User: A tryptophan sits at the heart of this site on the molybdopterin synthase catalytic subunit. What does a binder meet there?

Target: MMSTRINCQVQHDDFDVAAVYQTLQQTPLCGAVVLFVGLVRQQFDGQLQALELEHYPQMTEKAMRKIAQEACERFDIHALEVIHRVGVLAPQDQIVLVGAAAPHRSDAFAAAQFLMDFLKNQVPIWKKVHVLEQGAPQAQWVDIKQSDIQAAARWQFQTT

Starting minibinder: MSEFQRSVNIKQVGGDRFAVFFEIEGKKAFADATKLSEDGDVVTLTITFKDLSMEVEIERIGNTNSYAVTDNAAEHLAIARRIVDRYNQ

The two are predicted to dock like this:
């Protein structure tokens, strides 16, 4: 039985998606690679200036690795990559990458979804939005779920 | 909301363990907290950083791992400032 390779990183610098893909693609005996990349979404009528992300050093990385290890226990995964950025990010910047290599696509999709769901709920990462209100800068730490729900609900009414 | 309540952000990280993030006047700090007691919907935490500690009442924000502080005592902000100063030494 081969051990699963897990890489979890919290970093300020951007990450190279193609390089991560190549690492996952080289995983032996895998027929599927799934990648998810989260981006800073432009919001607030185009007035979002930045998304600032913060983590609890060591604790956040440990929580990420615990969730990644749980994914490997639940799904047949041979390699996982989890990279989360912190610091000040602009609209369209990359925030998070989750990558899974597995023999079969069902496990790769499931692992990526599992990791993203638990990153939002069990890994301590704090989010501050920086917006311009009538030309004046405002900043507020937000709960990631509340900001996502409010933004999504507004667009749902417009698309129906 | 008080200045203290706005300066502190709490997330549950497992069981009775909580991670606390402070930002006061642009300075950031982190501390551990544990559940001291629970009475209905009100949870009391002990927040600890080195020799500094305080007790706060919190409530969960929706169905998330995030919690809001629901009490405010005069010493809370003062202790939080001391935690932030000590963390950044």
């Amino acid at each position: 039985m081969m051990s699963t390779r897990i890489n979890c990183q919290v970093q300020h610098d951007d990450f190279d998606v193609a390089a991560v893909y190549q690492t996952l693609q080289q995983t032996p005996l895998c027929g599927a690679v799934v990648l998810f990349v989260g981006l800073v979404r432009q919001q607030f009528d185009g007035q979002l200036q930045a998304l600032e992300l913060e983590h609890y050093p060591q604790m956040t990385e440990k929580a990420m690795r615990k969730i990644a290890q749980e994914a490997c226990e639940r799904f047949d995964i041979h390699a996982l990559e989890v990279i989360h950025r912190v610091g000040v990010l602009a609209p369209q910047d990359q925030i998070v990458l989750v990558g899974a290599a597995a023999p079969h696509r069902s496990d790769a999709f499931a692992a990526a979804q599992f990791l993203m769901d638990f990153l939002k709920n069990q890994v301590p990462i704090w989010k501050k939005v920086h917006v311009l209100e009538q030309g004046a800068p405002q900043a507020q730490w937000v709960d990631i779920k509340q900001s996502d729900i409010q933004a999504a609900a507004r667009w749902q009414f417009q698309t129906t | 909301m008080s200045e203290f309540q706005r300066s502190v952000n709490i997330k549950q990280v497992g069981g009775d363990r909580f991670a606390v993030f402070f930002e006061i006047e642009g300075k950031k700090a982190f501390a551990d907290a544990t559940k001291l007691s629970e009475d209905g919907d009100v949870v009391t935490l002990t927040i600890t950083f080195k020799d500094l500690s305080m007790e706060v009442e919190i409530e969960r924000i929706g169905n998330t791992n995030s919690y809001a502080v629901t009490d405010n005592a005069a010493e809370h902000l003062a202790i939080a400032r001391r935690i932030v100063d000590r963390y950044n030494q």

Reply: That residue is the target's Trp126, on a strand, with Tyr56, Pro124 and Trp141 adding more ring surfaces. The target also offers charges, including Glu52, Glu54, Lys128 and Asp143. The binder meets them with three strands and some loops. All structures and binding effects here are model predictions, so experiments might show otherwise.

User: With the starting design as the baseline, what does binder Lys11 to Arg do, in the first strand?

Reply: The mutant is predicted to bind more weakly. Lysine lies against the target's Pro124 and Trp126. Arginine keeps Trp126 and hydrogen-bonds to the backbone of Val123 and Ile125, but leaves Pro124, a trade that apparently does not pay.

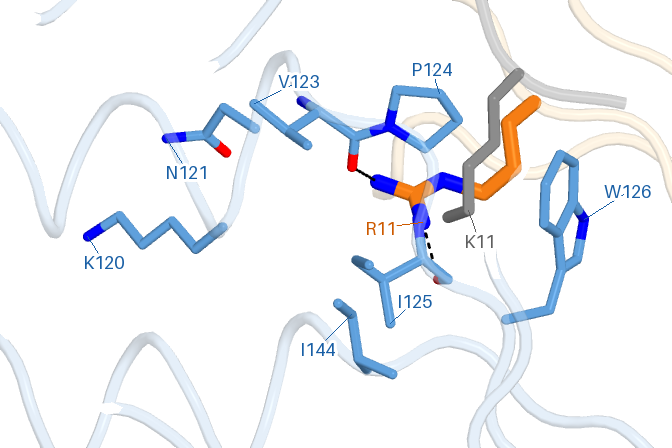
Lys11 to Arg near target Pro124, Ile125 and Trp126, with the old side chain gray, the new one orange and target residues blue. Each close-up shows one of several predicted models, with close polar atoms joined by dashes; the text follows the consensus of the predictions, so the two can differ.

User: And Asp32 to Met, in the third strand?

Reply: It scores far below the baseline. Aspartate hydrogen-bonds to the target's Tyr56, which methionine is poorly equipped to do, but the mutant has no reliable modelled pose, so the cause is uncertain.

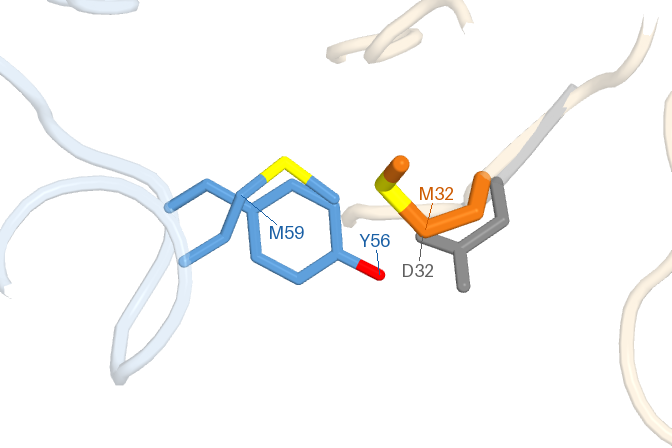
Asp32 to Met, laid onto the baseline pose, near target Tyr56 and Met59.

User: What about Val13 to Lys, in a loop?

Reply: This is a much poorer predicted binder. Valine rests on the target's Pro124. No trustworthy pose emerges for the mutant, though a long, charged side chain plausibly suits that nonpolar spot badly.

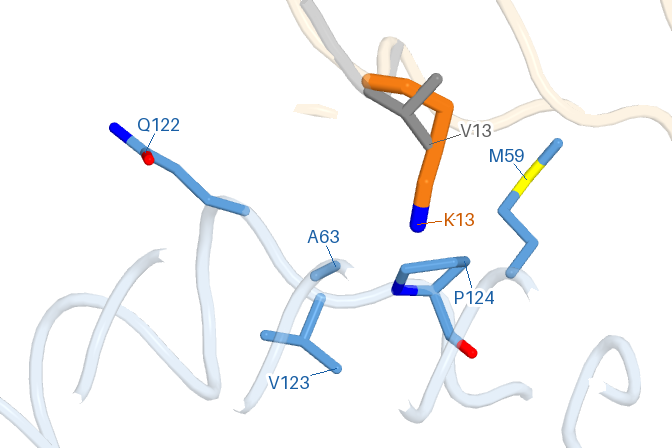
Val13 to Lys, laid onto the baseline pose, near target Met59 and Pro124.

User: How does Lys28 to Tyr fare, in the third strand?

Reply: The replacement is predicted to be strongly deleterious. Lysine forms salt bridges with the target's Glu52 and Glu54. The mutant cannot be placed with confidence, but losing the positive charge is a likely cause.

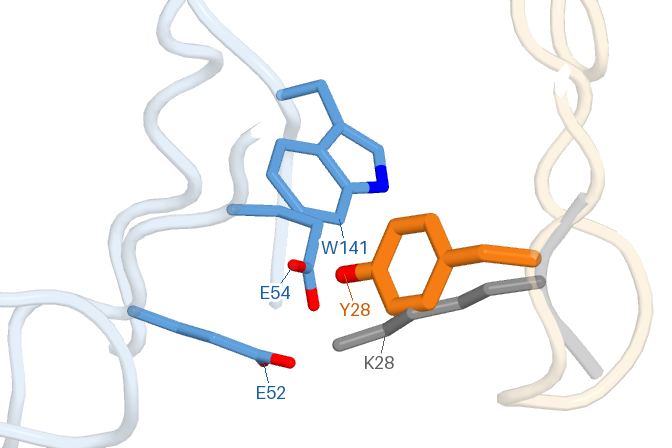
Lys28 to Tyr, laid onto the baseline pose, near target Glu52, Glu54 and Trp141.

User: And Lys11 to Ile?

Reply: It scores below the baseline. Isoleucine touches the target's Pro124 and Trp126 just as lysine does, so the contacts leave the loss unexplained.

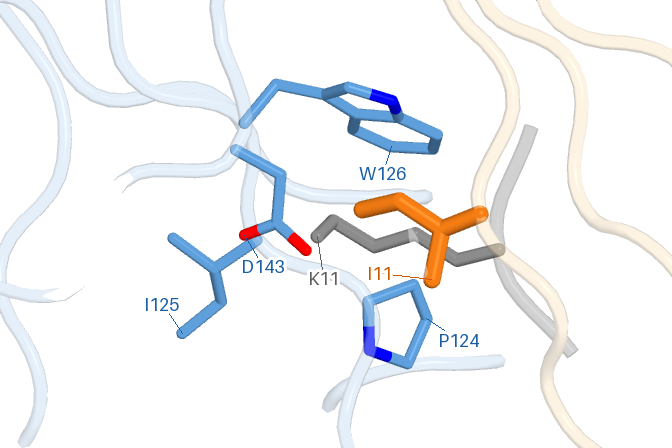
Lys11 to Ile near target Pro124, Ile125, Trp126 and Asp143.

User: What if Phe21 to Leu, in the second strand, comes together with Asp32 to Pro?

Reply: The double mutant is predicted to bind more tightly and becomes the baseline. Leucine keeps phenylalanine's contacts with the target's Trp126 and Trp141 but not Glu54. Proline gives up the hydrogen bond to Tyr56 and only grazes it, while binder Lys28 now reaches Trp141. Since the replacements come together, neither can be credited alone.

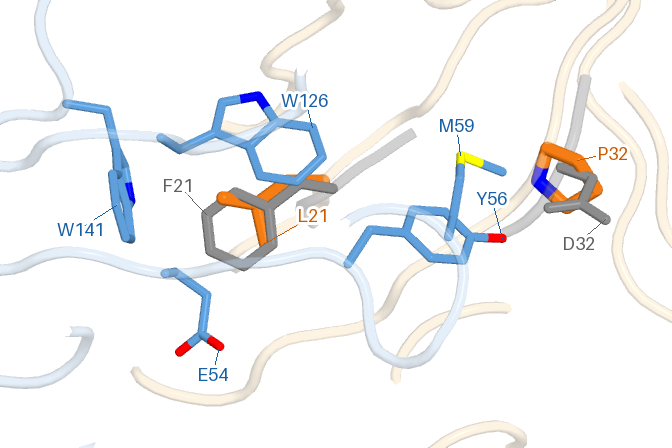
Phe21 to Leu and Asp32 to Pro near target Glu54, Tyr56, Trp126 and Trp141.

User: From there, what does Pro32 to Ile do?

Reply: It gives a better predicted binder and is carried forward. Where proline hardly meets the target's Tyr56, isoleucine settles against both Tyr56 and Met59, probably burying more nonpolar surface. Methionine's poor showing here, albeit in the starting design, suggests that shape matters as well as hydrophobicity.

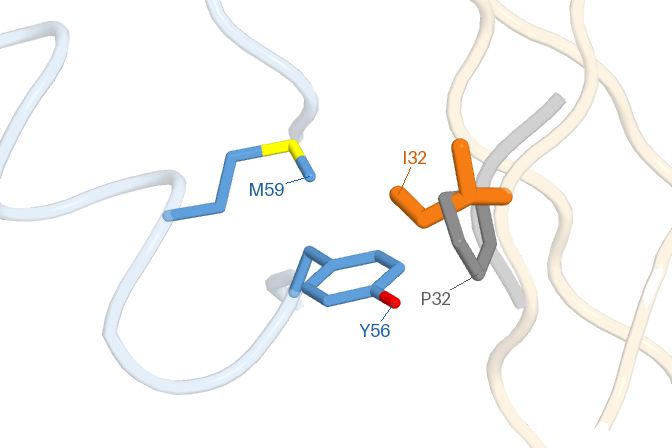
Pro32 to Ile near target Tyr56 and Met59.

User: How about Val13 to Phe?

Reply: Weaker binding is predicted. In this baseline valine touches the target's Met59 and Pro124, and phenylalanine finds only the same partners. Its ring may be too bulky for the space.

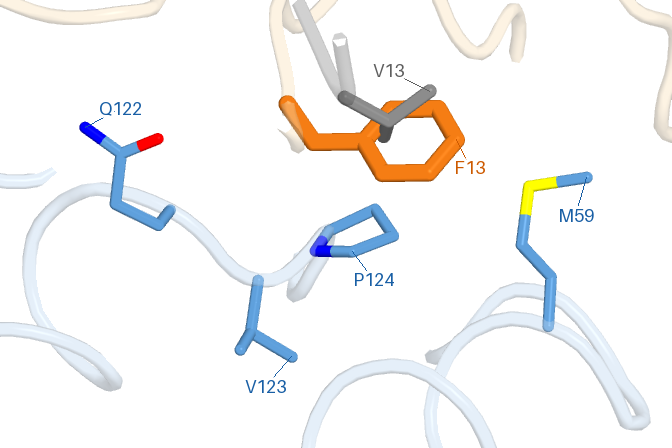
Val13 to Phe near target Met59, Gln122 and Pro124.

User: And Lys11 to Trp?

Reply: That mutant scores far below the baseline. Lysine here lies along the target's Pro124, Ile125 and Trp126, hydrogen-bonds to the Ile125 backbone and forms a salt bridge with Asp143. Tryptophan spreads across Asn121 to Pro124, Trp126 and Ile144, but loses those polar links. Since arginine and isoleucine also fall short, lysine's slim chain and charged tip may both matter.

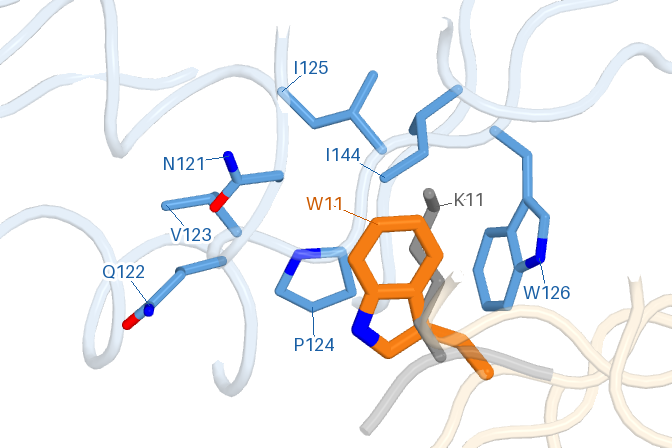
Lys11 to Trp near target Asn121, Pro124, Trp126 and Ile144.

User: What happens with Lys28 to Pro?

Reply: Predicted binding is much weaker. Lysine's salt bridges to the target's Glu52 and Glu54 vanish, along with its Trp141 contact, and proline makes no lasting contact of its own. The binder shifts, its Phe30 leaving target Glu54 and its Ile32 leaving Met59. Besides lacking charge, proline may distort the strand.

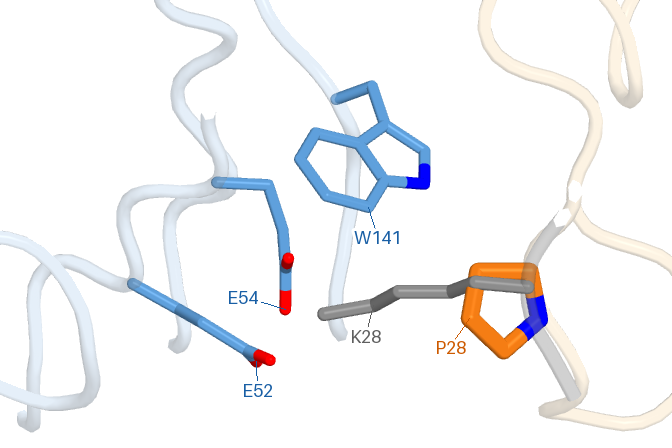
Lys28 to Pro near target Glu52, Glu54 and Trp141.

User: And Lys28 to Arg?

Reply: This replacement is predicted to be beneficial and joins the baseline. Arginine preserves the salt bridges with the target's Glu52 and Glu54 and the contact with Trp141, despite coming near the positive Lys128. Binder Glu23 also no longer sits close to the like-charged Glu52. Arginine's broad guanidinium group may span the glutamates better than lysine's amine.

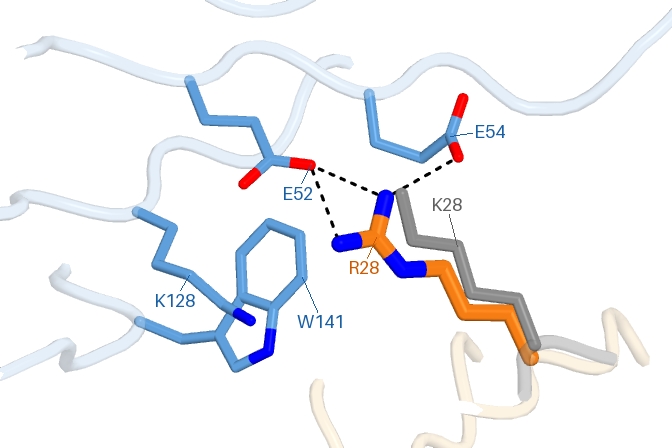
Lys28 to Arg near target Glu52, Glu54, Lys128 and Trp141.

User: What does Glu23 to Gln do, in the second strand?

Reply: It makes a far poorer predicted binder. Glutamate forms a salt bridge with the target's Lys128, and both touches and hydrogen-bonds to Trp141. Glutamine retains only a hydrogen bond to Lys128, and a new contact between binder Phe30 and target His55 does not compensate. With the shapes so alike, the charge seems decisive.

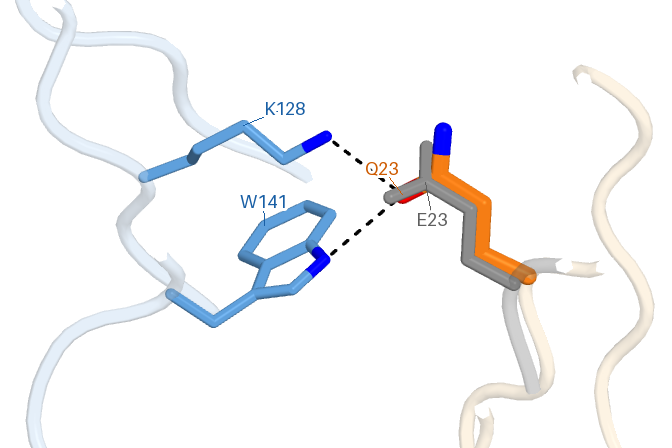
Glu23 to Gln near target Lys128 and Trp141.

User: And Ala19 to Glu, on the same strand?

Reply: The mutant is predicted to bind much more weakly. Alanine tucks against the target's Tyr56 and Trp126. Glutamate keeps both, adds Pro124 and hydrogen-bonds to Trp126, but the binder moves. Its Asn9 loses a backbone hydrogen bond to Trp126 and its Lys11 leaves Pro124 and Ile125, while its Val8 and Gln12 meet target Trp155 and Ile149, respectively. A larger, charged residue seems not to fit without disturbing the strand pairing.

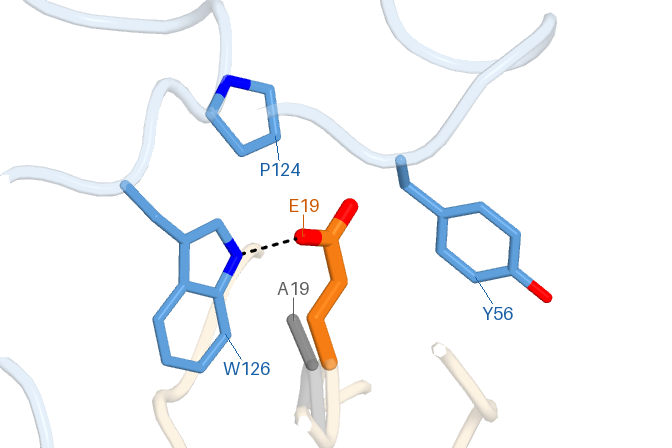
Ala19 to Glu, with the old binder laid onto the new pose, near target Tyr56, Pro124 and Trp126.

User: What about Arg6 to Tyr, in the first helix?

Reply: It scores below the baseline. Neither side chain engages the target consistently, and although binder Ala19 gains a contact with target Pro124, the interface offers no clear explanation.

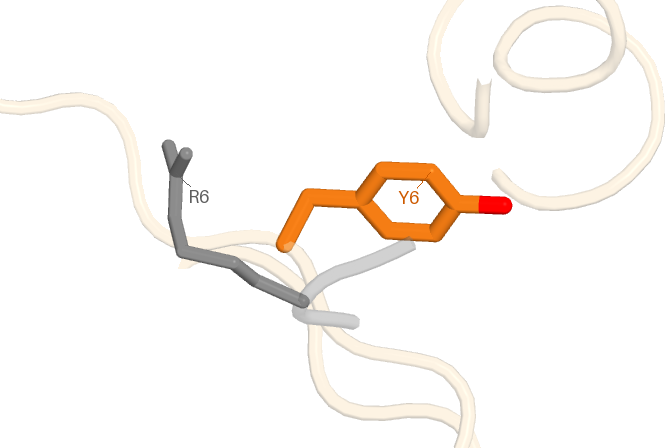
Arg6 to Tyr, with the old binder laid onto the new pose and no target residue close enough to draw.

User: And Val13 to Ala?

Reply: The replacement is predicted to be deleterious. Alanine keeps the target's Pro124 but no longer reaches Met59, even as binder Ala19 picks up Pro124. Taken with lysine and phenylalanine, this suggests a spot suited to a medium-sized nonpolar residue.

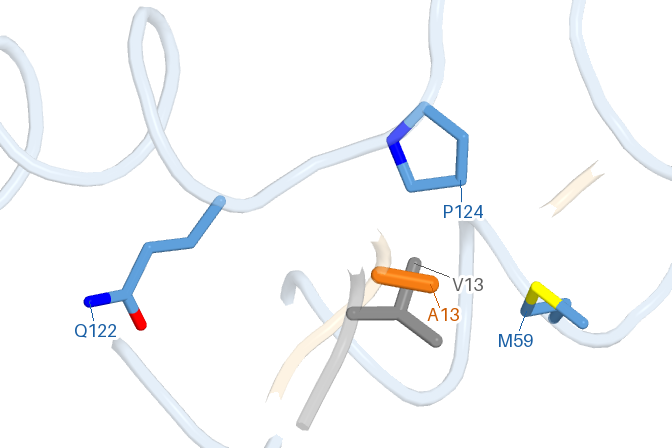
Val13 to Ala near target Met59, Gln122 and Pro124.

User: How does Phe30 to Ile fare, in the third strand?

Reply: It falls far below the baseline in the predictions. Phenylalanine covers the target's Glu54, Tyr56, Pro57 and Trp126, whereas isoleucine reaches only Tyr56 and Trp126. The flat ring probably fills a breadth that a branched chain cannot.

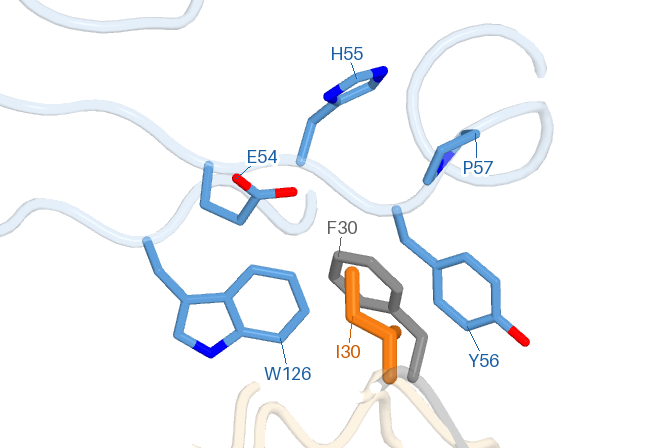
Phe30 to Ile near target Glu54, Tyr56, Pro57 and Trp126.

User: And Ser66 to Asp, in a loop?

Reply: Much weaker binding is expected. Serine sits against the target's Asp143. Aspartate stays there but brings a negative charge beside another, so repulsion is the likely reason.

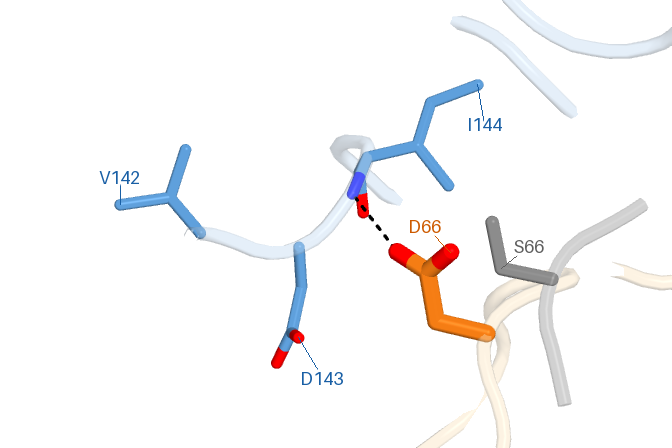
Ser66 to Asp near target Val142, Asp143 and Ile144.

User: Which design comes out best?

Reply: The one carrying Phe21 to Leu, Lys28 to Arg and Asp32 to Ile. It is a far better predicted binder than the start, with a confidently modelled interface.

Best design: MSEFQRSVNIKQVGGDRFAVLFEIEGKRAFAIATKLSEDGDVVTLTITFKDLSMEVEIERIGNTNSYAVTDNAAEHLAIARRIVDRYNQ

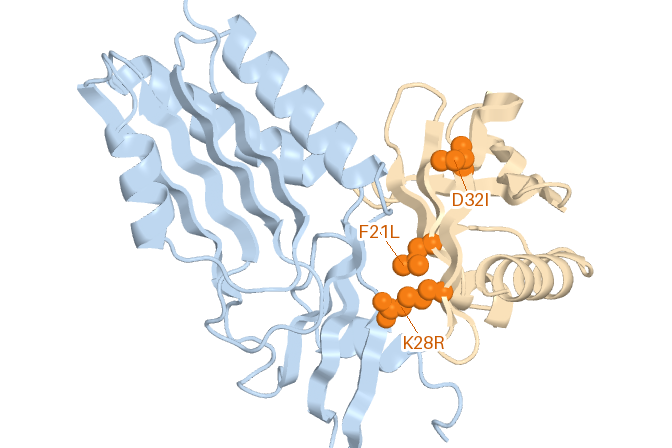
The whole final complex, with the target pale blue, the binder pale orange and side chains that differ from the start as orange spheres.

User: So what does this target want from a binder?

Reply: The predictions favor a closely fitted nonpolar center around the target's Trp126. Binder Asn9 hydrogen-bonds to it through the backbone, while small Ala19, aromatic Phe30 and Leu21 surround it, though leucine is never assessed alone. Branched, medium-sized Val13 and Ile32 suit the target's Pro124, Met59 and Tyr56, and lysine is preferred at binder position 11, along Pro124 to Trp126.

At the edge, they favor complementary charges: binder Arg28 facing target Glu52 and Glu54, and binder Glu23 facing Lys128 and Trp141. Neutral Ser66 suits the spot beside target Asp143.

They disfavor removing the binder's charges at 23 and 28, adding charge at 13, 19 or 66, adding bulk at 11 or 13, and trimming 13 or 30. Extra contacts alone are no guide, since mutants that gain them can still be poorer predicted binders when they give up existing polar links.